# Mutational analysis of a nanobody designed against human ISCU

The target is the human iron-sulfur cluster assembly enzyme ISCU.

Target sequence: YHKKVVDHYENPRNVGSLDKTSKNVGTGLVGAPACGDVMKLQIQVDEKGKIVDARFKTFGCGSAIASSSLATEWVKGKTVEEALTIKNTDIAKELCLPPVKLHCSMLAEDAIKAALADYKLKQEPKKGEAEKK

Starting nanobody, numbered sequentially along the chain: QVQLVESGGGVVQPGRSLRLSCAASGFPIETAYMGWYRQAPGKQRELVASIEAFGDEANYADSVKGRFTISRDNSKNTMYLQMNSLKPEDTAVYYCAKNSGYYGYDSPKYWGQGTQVTVSS

Backbone model:
Amino acid sequence: YHKKVVDHYENPRNVGSLDKTSKNVGTGLVGAPACGDVMKLQIQVDEKGKIVDARFKTFGCGSAIASSSLATEWVKGKTVEEALTIKNTDIAKELCLPPVKLHCSMLAEDAIKAALADYKLKQEPKKGEAEKK
Amino acid sequence: QVQLVESGGGVVQPGRSLRLSCAASGFPIETAYMGWYRQAPGKQRELVASIEAFGDEANYADSVKGRFTISRDNSKNTMYLQMNSLKPEDTAVYYCAKNSGYYGYDSPKYWGQGTQVTVSS
């Protein structure tokens, strides 16, 4: 593993959980069935639309843990719209992921998007959101 | 290959306790939404308790709240059901199950063979 992966694996940032029942918290829970990696990523958004906290729990390889750890660092301080621009290719480049580990950065991008989508659904009127599920 | 094996059932007197175990293989139990179900003779299978992926959040049927506790030990890849203050109406075959997805509204897909619990004088 590259030194940045080892650092995030050994010193993961923002491990933990947020209250998923809060309207200000978005939760993404995504998995890659073929490889067994599973990521939970949560964001807390303030009244101005800024992400003020982010937490994760991940089951997977060192690259999966590092990808989710880095993702929580990158979303903190961003608006919801800015966090949507984070790409798996940026995560993979920062961590120097080899080709066989690129799915870890893809799963991290999916986790961010799922958390943001869950947050956005909670901000809409109650009836319209229920129809989509 | 997902496999679930229940154990710990038996015949006990009312008011006593049992602990059921569900040994899981083929997946990390930490990542799964799992539950305990029971089926009494002549009745439909019903949910008893469930536990969420990554969390300790648990849900219970009203008939068992305060008496039963679901838990898991990720290092042993095993889920438990602690059953206290057992009553004759708790008599059933108990099954552990893993949902097809990650959420409570996903349906159970994988089942164990079941373990008999009989509560009688």

All structures and effects described here are model predictions that have not been tested experimentally.

(1) The first candidate carries E30I+Y102L. In the starting binder, E30 of CDR1 grazes target F59, while Y102 of CDR3 rests against target L29, G31 and V38. The pair is predicted to be neutral and is not kept. I30 sits more fully on F59, and L102 meets target L29, V30 and V38, suggesting that this nonpolar patch does not require an aromatic partner.

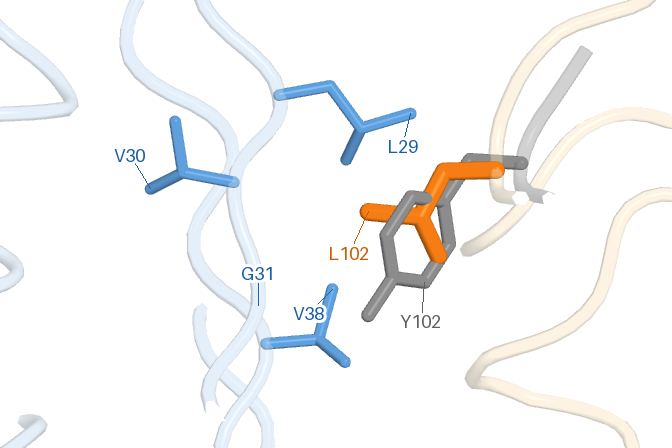
Y102L beside target L29, V30, G31 and V38, with the old side chain gray, the new one orange and target residues blue. The close-ups each come from a single predicted structure, whose polar contacts are dashed; only those that persist from model to model count as bonds in the text.

(2) T31Y+F54W enlarges two binder residues. T31 contacts target V38 and F59, and F54 of CDR2 lies across target strand residues L29, V38, K40, K57, T58 and F59. Predicted affinity decreases sharply, and the model finds no reliable placement for the nanobody. Crowding is a plausible cause, though either mutation could be responsible.

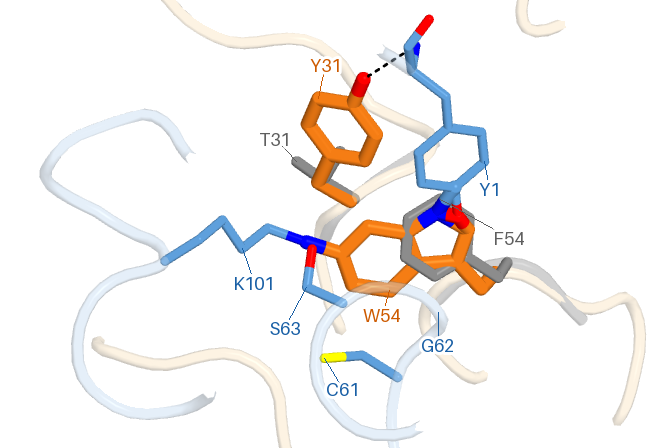
F54W and T31Y near target Y1, C61, G62, S63 and K101, with the old binder overlaid on the new pose.

(3) T31W+E52Q+F54Y alters the same two positions along with binder E52, which forms a salt bridge with target K20. By the model, this candidate is far less likely to bind than the start. Its pose is uncertain, and the cost of larger rings cannot be separated from that of the lost charge.

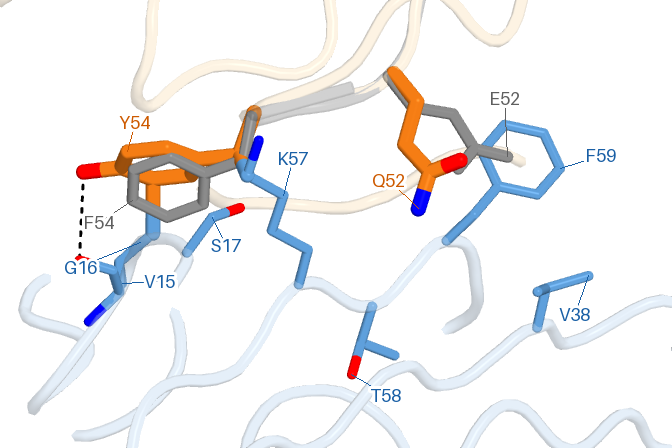
F54Y and E52Q near target S17, V38, K57 and F59, with the old binder overlaid on the new pose.

(4) P28M+F54T replaces binder P28, which leans on target F59, and the broadly engaged F54. The combination is expected to hurt severely, and no dependable binding mode emerges. Threonine may be too small and polar for the surface that phenylalanine covers, or CDR1 may need the rigidity of proline.

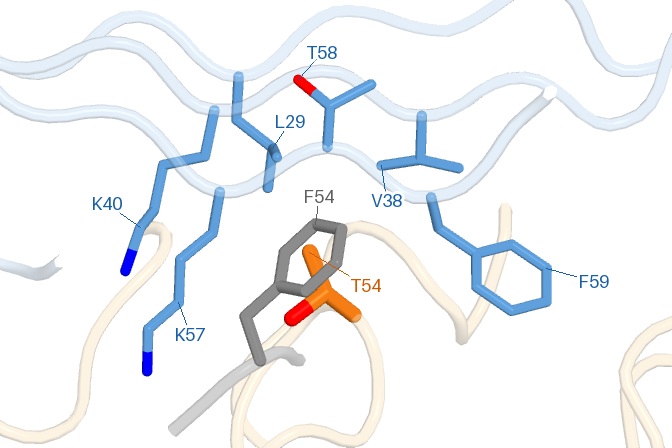
F54T among target L29, V38, K40, K57, T58 and F59.

(5) F54L+E57D makes the central binder residue aliphatic and shortens E57, which only brushes target K20. Predicted affinity is essentially unchanged, so the start remains the best design so far. The pose shifts, with L54 contacting target V38, M39, K40 and K57 and making a backbone hydrogen bond to K40. Leucine appears to supply enough nonpolar surface to stand in for the ring.

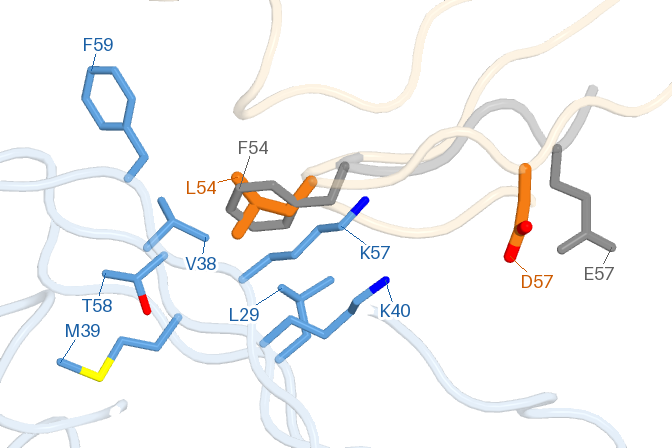
F54L and E57D with target L29, V38, M39, K40, K57, T58 and F59.

(6) F54L+G55D+Y103H combines that leucine with mutations at binder G55, which has no stable target partner, and Y103, which lies against target L29. This candidate is predicted to bind far better and becomes the best design so far. D55 forms salt bridges with target K40 and K57 and a hydrogen bond with target S17. L54 contacts the same four residues as in candidate 5, and H103 stays on L29. An acid placed between two lysines is an attractive explanation, although its effect is not isolated.

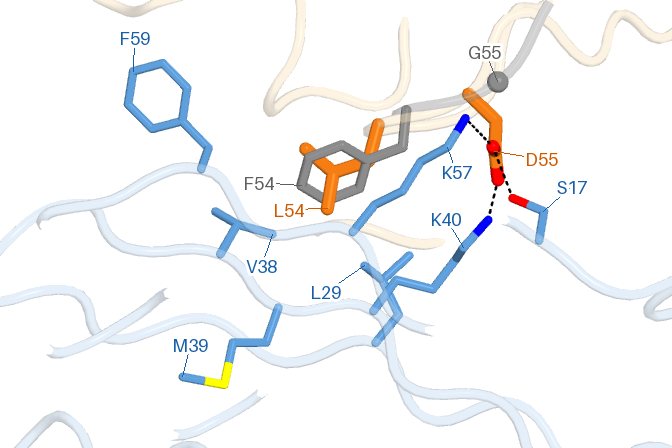
F54L and G55D with target S17, L29, V38, M39, K40, K57 and F59.

(7) P28L+Y105W, made on this new background, replaces the binder proline on target F59 and a CDR3 tyrosine that just reaches target K133. The pair is predicted to be strongly deleterious, leaving the nanobody without a well-defined position. As in candidate 4, losing P28 may disturb CDR1, but a second mutation again clouds the inference.

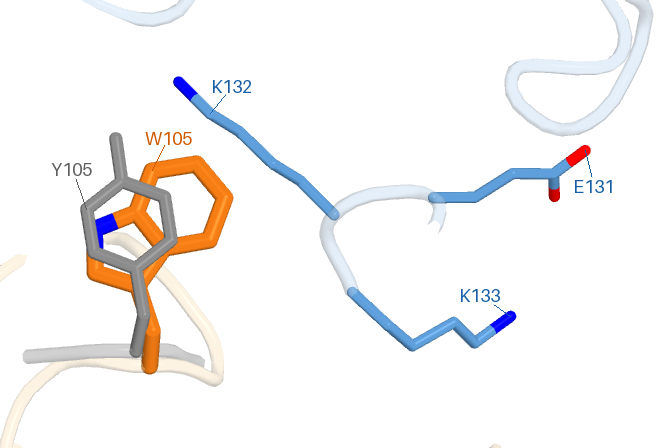
Y105W near target E131, K132 and K133.

(8) E30M removes the charge from a binder residue that now rests on target F59. The model expects it neither to help nor to hurt, and it is set aside. M30 makes only glancing contact with F59, while binder Y105 gains a hydrogen bond to the backbone of target K133. Extra hydrophobicity at position 30 seems to offer little.

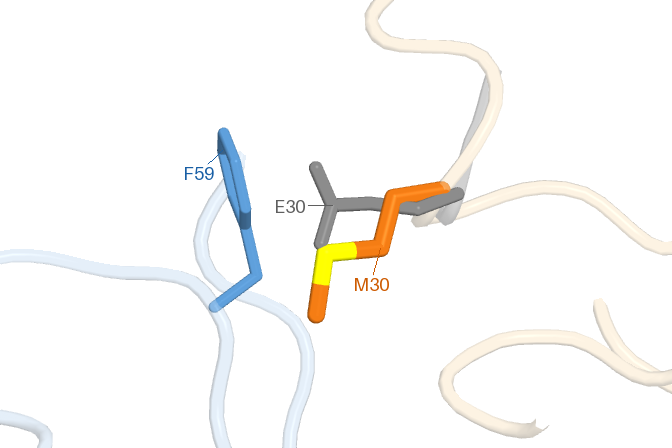
E30M beside target F59.

(9) N59W puts a large aromatic residue in place of binder N59, which has no persistent contact with the target. Predicted affinity decreases. W59 finds no partner either; elsewhere, binder E52 settles against target K20, and binder E57 comes close to target D19. Repulsion between these last two acids may contribute to the loss.

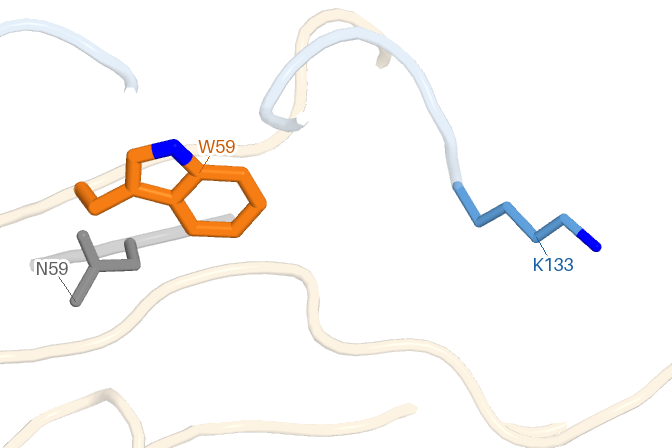
N59W with target K133.

(10) E57D+Y102L changes binder E57, currently without a steady partner, and Y102, which covers target L29, V30, G31 and V38. The pair is predicted to be slightly beneficial and is carried forward. D57 forms a salt bridge with target K20, and L102 keeps all of the tyrosine's contacts except G31. Binder D55, however, loses its hydrogen bond to target S17 and its salt bridge to target K57, a trade that may explain the small gain.

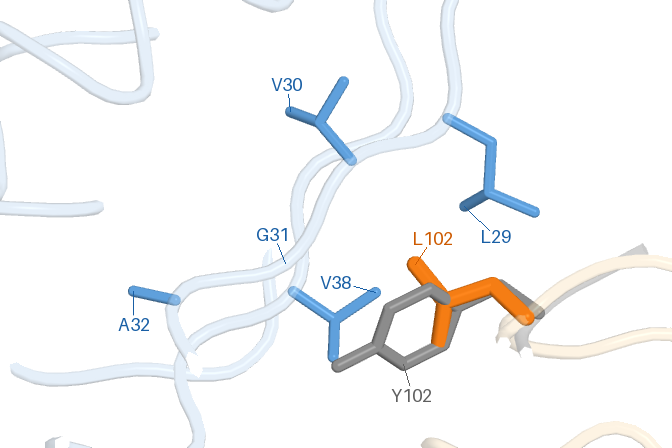
Y102L beside target L29, V30, G31, A32 and V38.

(11) L54Y alone changes the binder leucine seated on target V38, M39 and K40. The candidate is predicted to bind far worse than the best design so far, and the model cannot dock it with confidence. Since phenylalanine fits here in the starting design, the likely difficulty is the added length and polarity of the tyrosine hydroxyl.

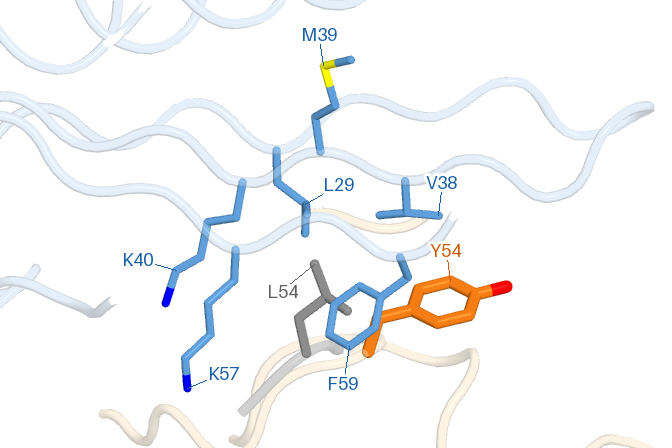
L54Y among target L29, V38, M39, K40, K57 and F59.

(12) A53P modifies a CDR2 alanine in marginal contact with target L29. Predicted affinity increases, making this the best design so far. P53 presses against L29, and the neighbouring binder L54 adds contacts with target K57 and T58. Proline probably contributes nonpolar surface while holding the loop in a shape that seats the leucine more fully.

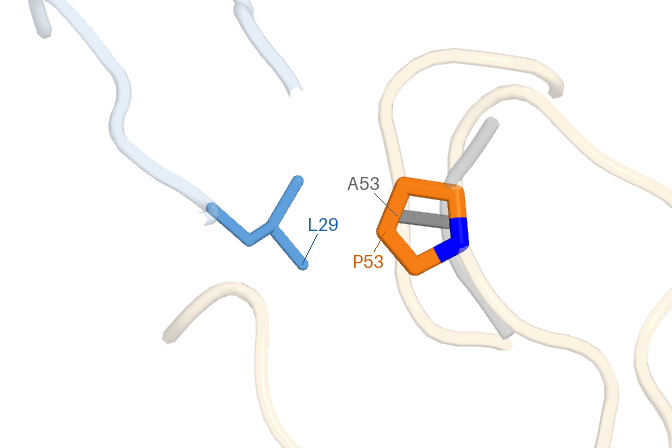
A53P beside target L29.

(13) E30I+D106S removes two binder acids: E30, which lies on target F59, and D106, which makes no lasting target contact. Together the mutations are expected to hurt. I30 remains on F59, S106 stays unengaged, and binder L54 loses target T58. These small differences do not clearly explain the result.

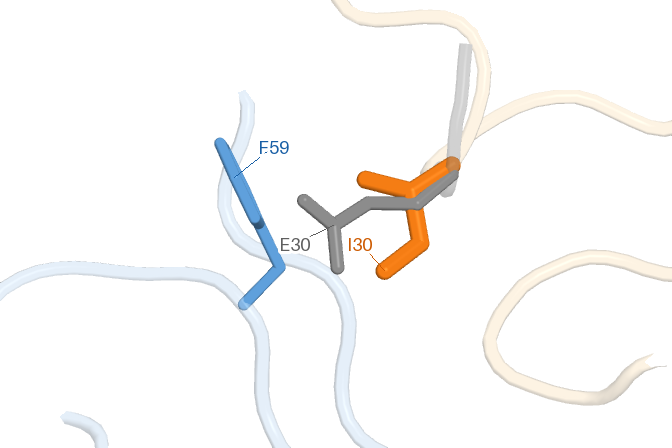
E30I beside target F59.

(14) E30M+L102P alters the same glutamate and the binder leucine that covers target L29, V30 and V38. By the model, binding becomes much less likely. M30 still touches F59, but P102 retains only L29, and binder L54 loses target T58. New interactions of binder E52 and H103 with target K133 do not compensate. Because E30M alone is neutral in candidate 8, on an earlier background, the proline is the likelier cause, perhaps by uncovering the patch or distorting CDR3.

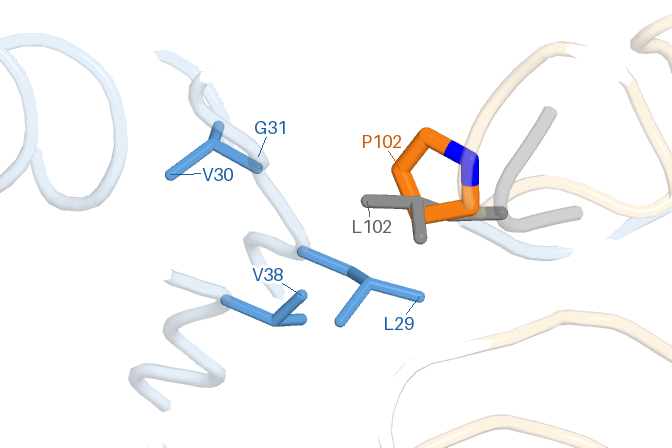
L102P beside target L29, V30, G31 and V38.

(15) E30I+D57P+N99D changes three binder residues: E30 on target F59, D57 paired with target K20, and the unengaged N99. The set is predicted to be deleterious. I30 keeps its contact, but neither P57 nor D99 holds the target. Binder D56 takes over from D55 in the salt bridge to target K40, and binder L54 loses target M39 and T58. The missing charge at position 57 and a rearranged CDR2 could both contribute.

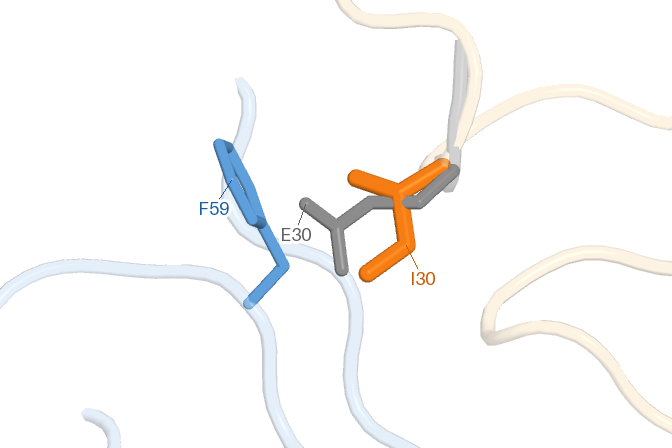
E30I with target F59.

(16) L54F+L102M+H103M spans two loops. Binder L54 contacts target V38, M39, K40, K57, T58 and F59; binder L102 covers target L29, V30 and V38; and binder H103 rests on L29 and hydrogen-bonds to its backbone. Predicted affinity falls steeply. F54 gains L29 and a backbone hydrogen bond to K57 but gives up M39 and T58, and binder E30 leaves F59. Both methionines preserve the nonpolar contacts, though M103 lacks the hydrogen bond. That loss or the altered fit at position 54 may matter, but neither is isolated.

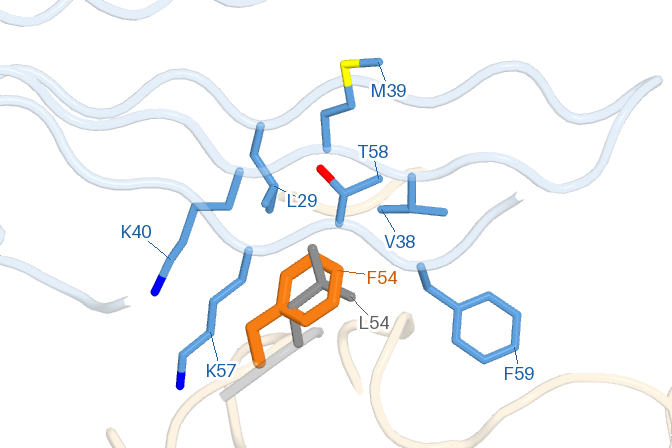
L54F among target L29, V38, M39, K40, K57, T58 and F59.

(17) E30I+H103L+G104P replaces binder E30 on target F59, the histidine bonded to target L29, and an adjacent glycine with no regular target contact. This candidate is predicted to bind worse. I30 and L103 keep their partners and P104 gains none, but the hydrogen bond disappears and binder L54 loses target T58. The leucine side chain cannot donate that bond, and proline may also restrict the loop unfavorably.

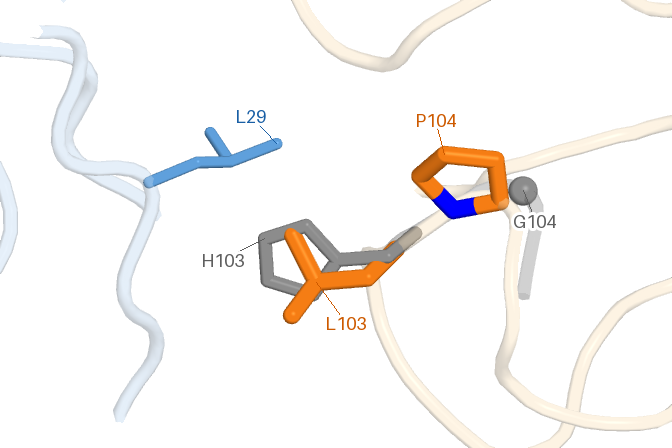
H103L and G104P near target L29.

(18) Y105D introduces an acid at a CDR3 position that has no consistent target contact in the best design so far. It is predicted to be neutral and is not adopted. D105 remains unengaged, which fits a peripheral role, although binder L54 loses contact with target M39 and K40.

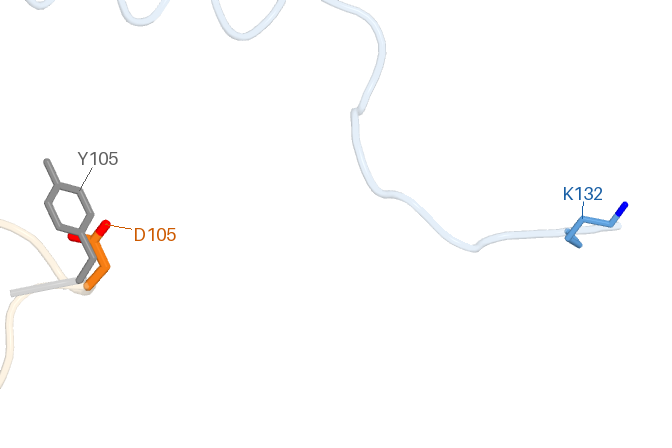
Y105D near target K132.

The best design overall is candidate 12, which differs from the start by A53P+F54L+G55D+E57D+Y102L+Y103H. It is predicted to bind far better than the start, with moderate confidence in the modelled interface.

Final sequence: QVQLVESGGGVVQPGRSLRLSCAASGFPIETAYMGWYRQAPGKQRELVASIEPLDDDANYADSVKGRFTISRDNSKNTMYLQMNSLKPEDTAVYYCAKNSGLHGYDSPKYWGQGTQVTVSS

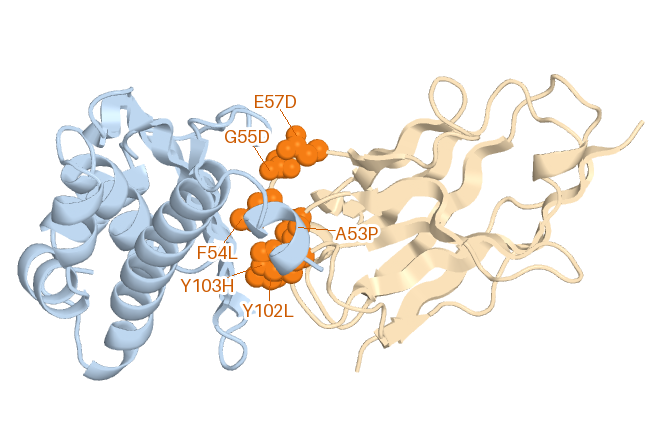
The final complex, with the target pale blue, the binder pale orange and side chains that differ from the start as orange spheres.

The predictions favor a binder that covers the nonpolar strand surface of ISCU and meets the nearby lysines with acids. CDR2 carries much of this interface, with leucine at position 54 over target V38, M39, K40, K57, T58 and F59, and proline at 53 against target L29. Around them, binder D55 pairs with target K40, and binder E52 and D57 with target K20. In CDR3, leucine or tyrosine at 102 covers target L29, V30 and V38, while histidine at 103 offers a hydrogen bond to the L29 backbone. Binder P28, E30 and T31 complete the interface around target F59.

The clearest substitution to avoid is tyrosine at position 54. Evidence from combined mutations also argues against tryptophan or threonine there, bulky aromatics at 31, proline at 57, 102 or 104, replacement of P28, and purely nonpolar residues at 103. Making position 30 hydrophobic brings no predicted benefit in any candidate.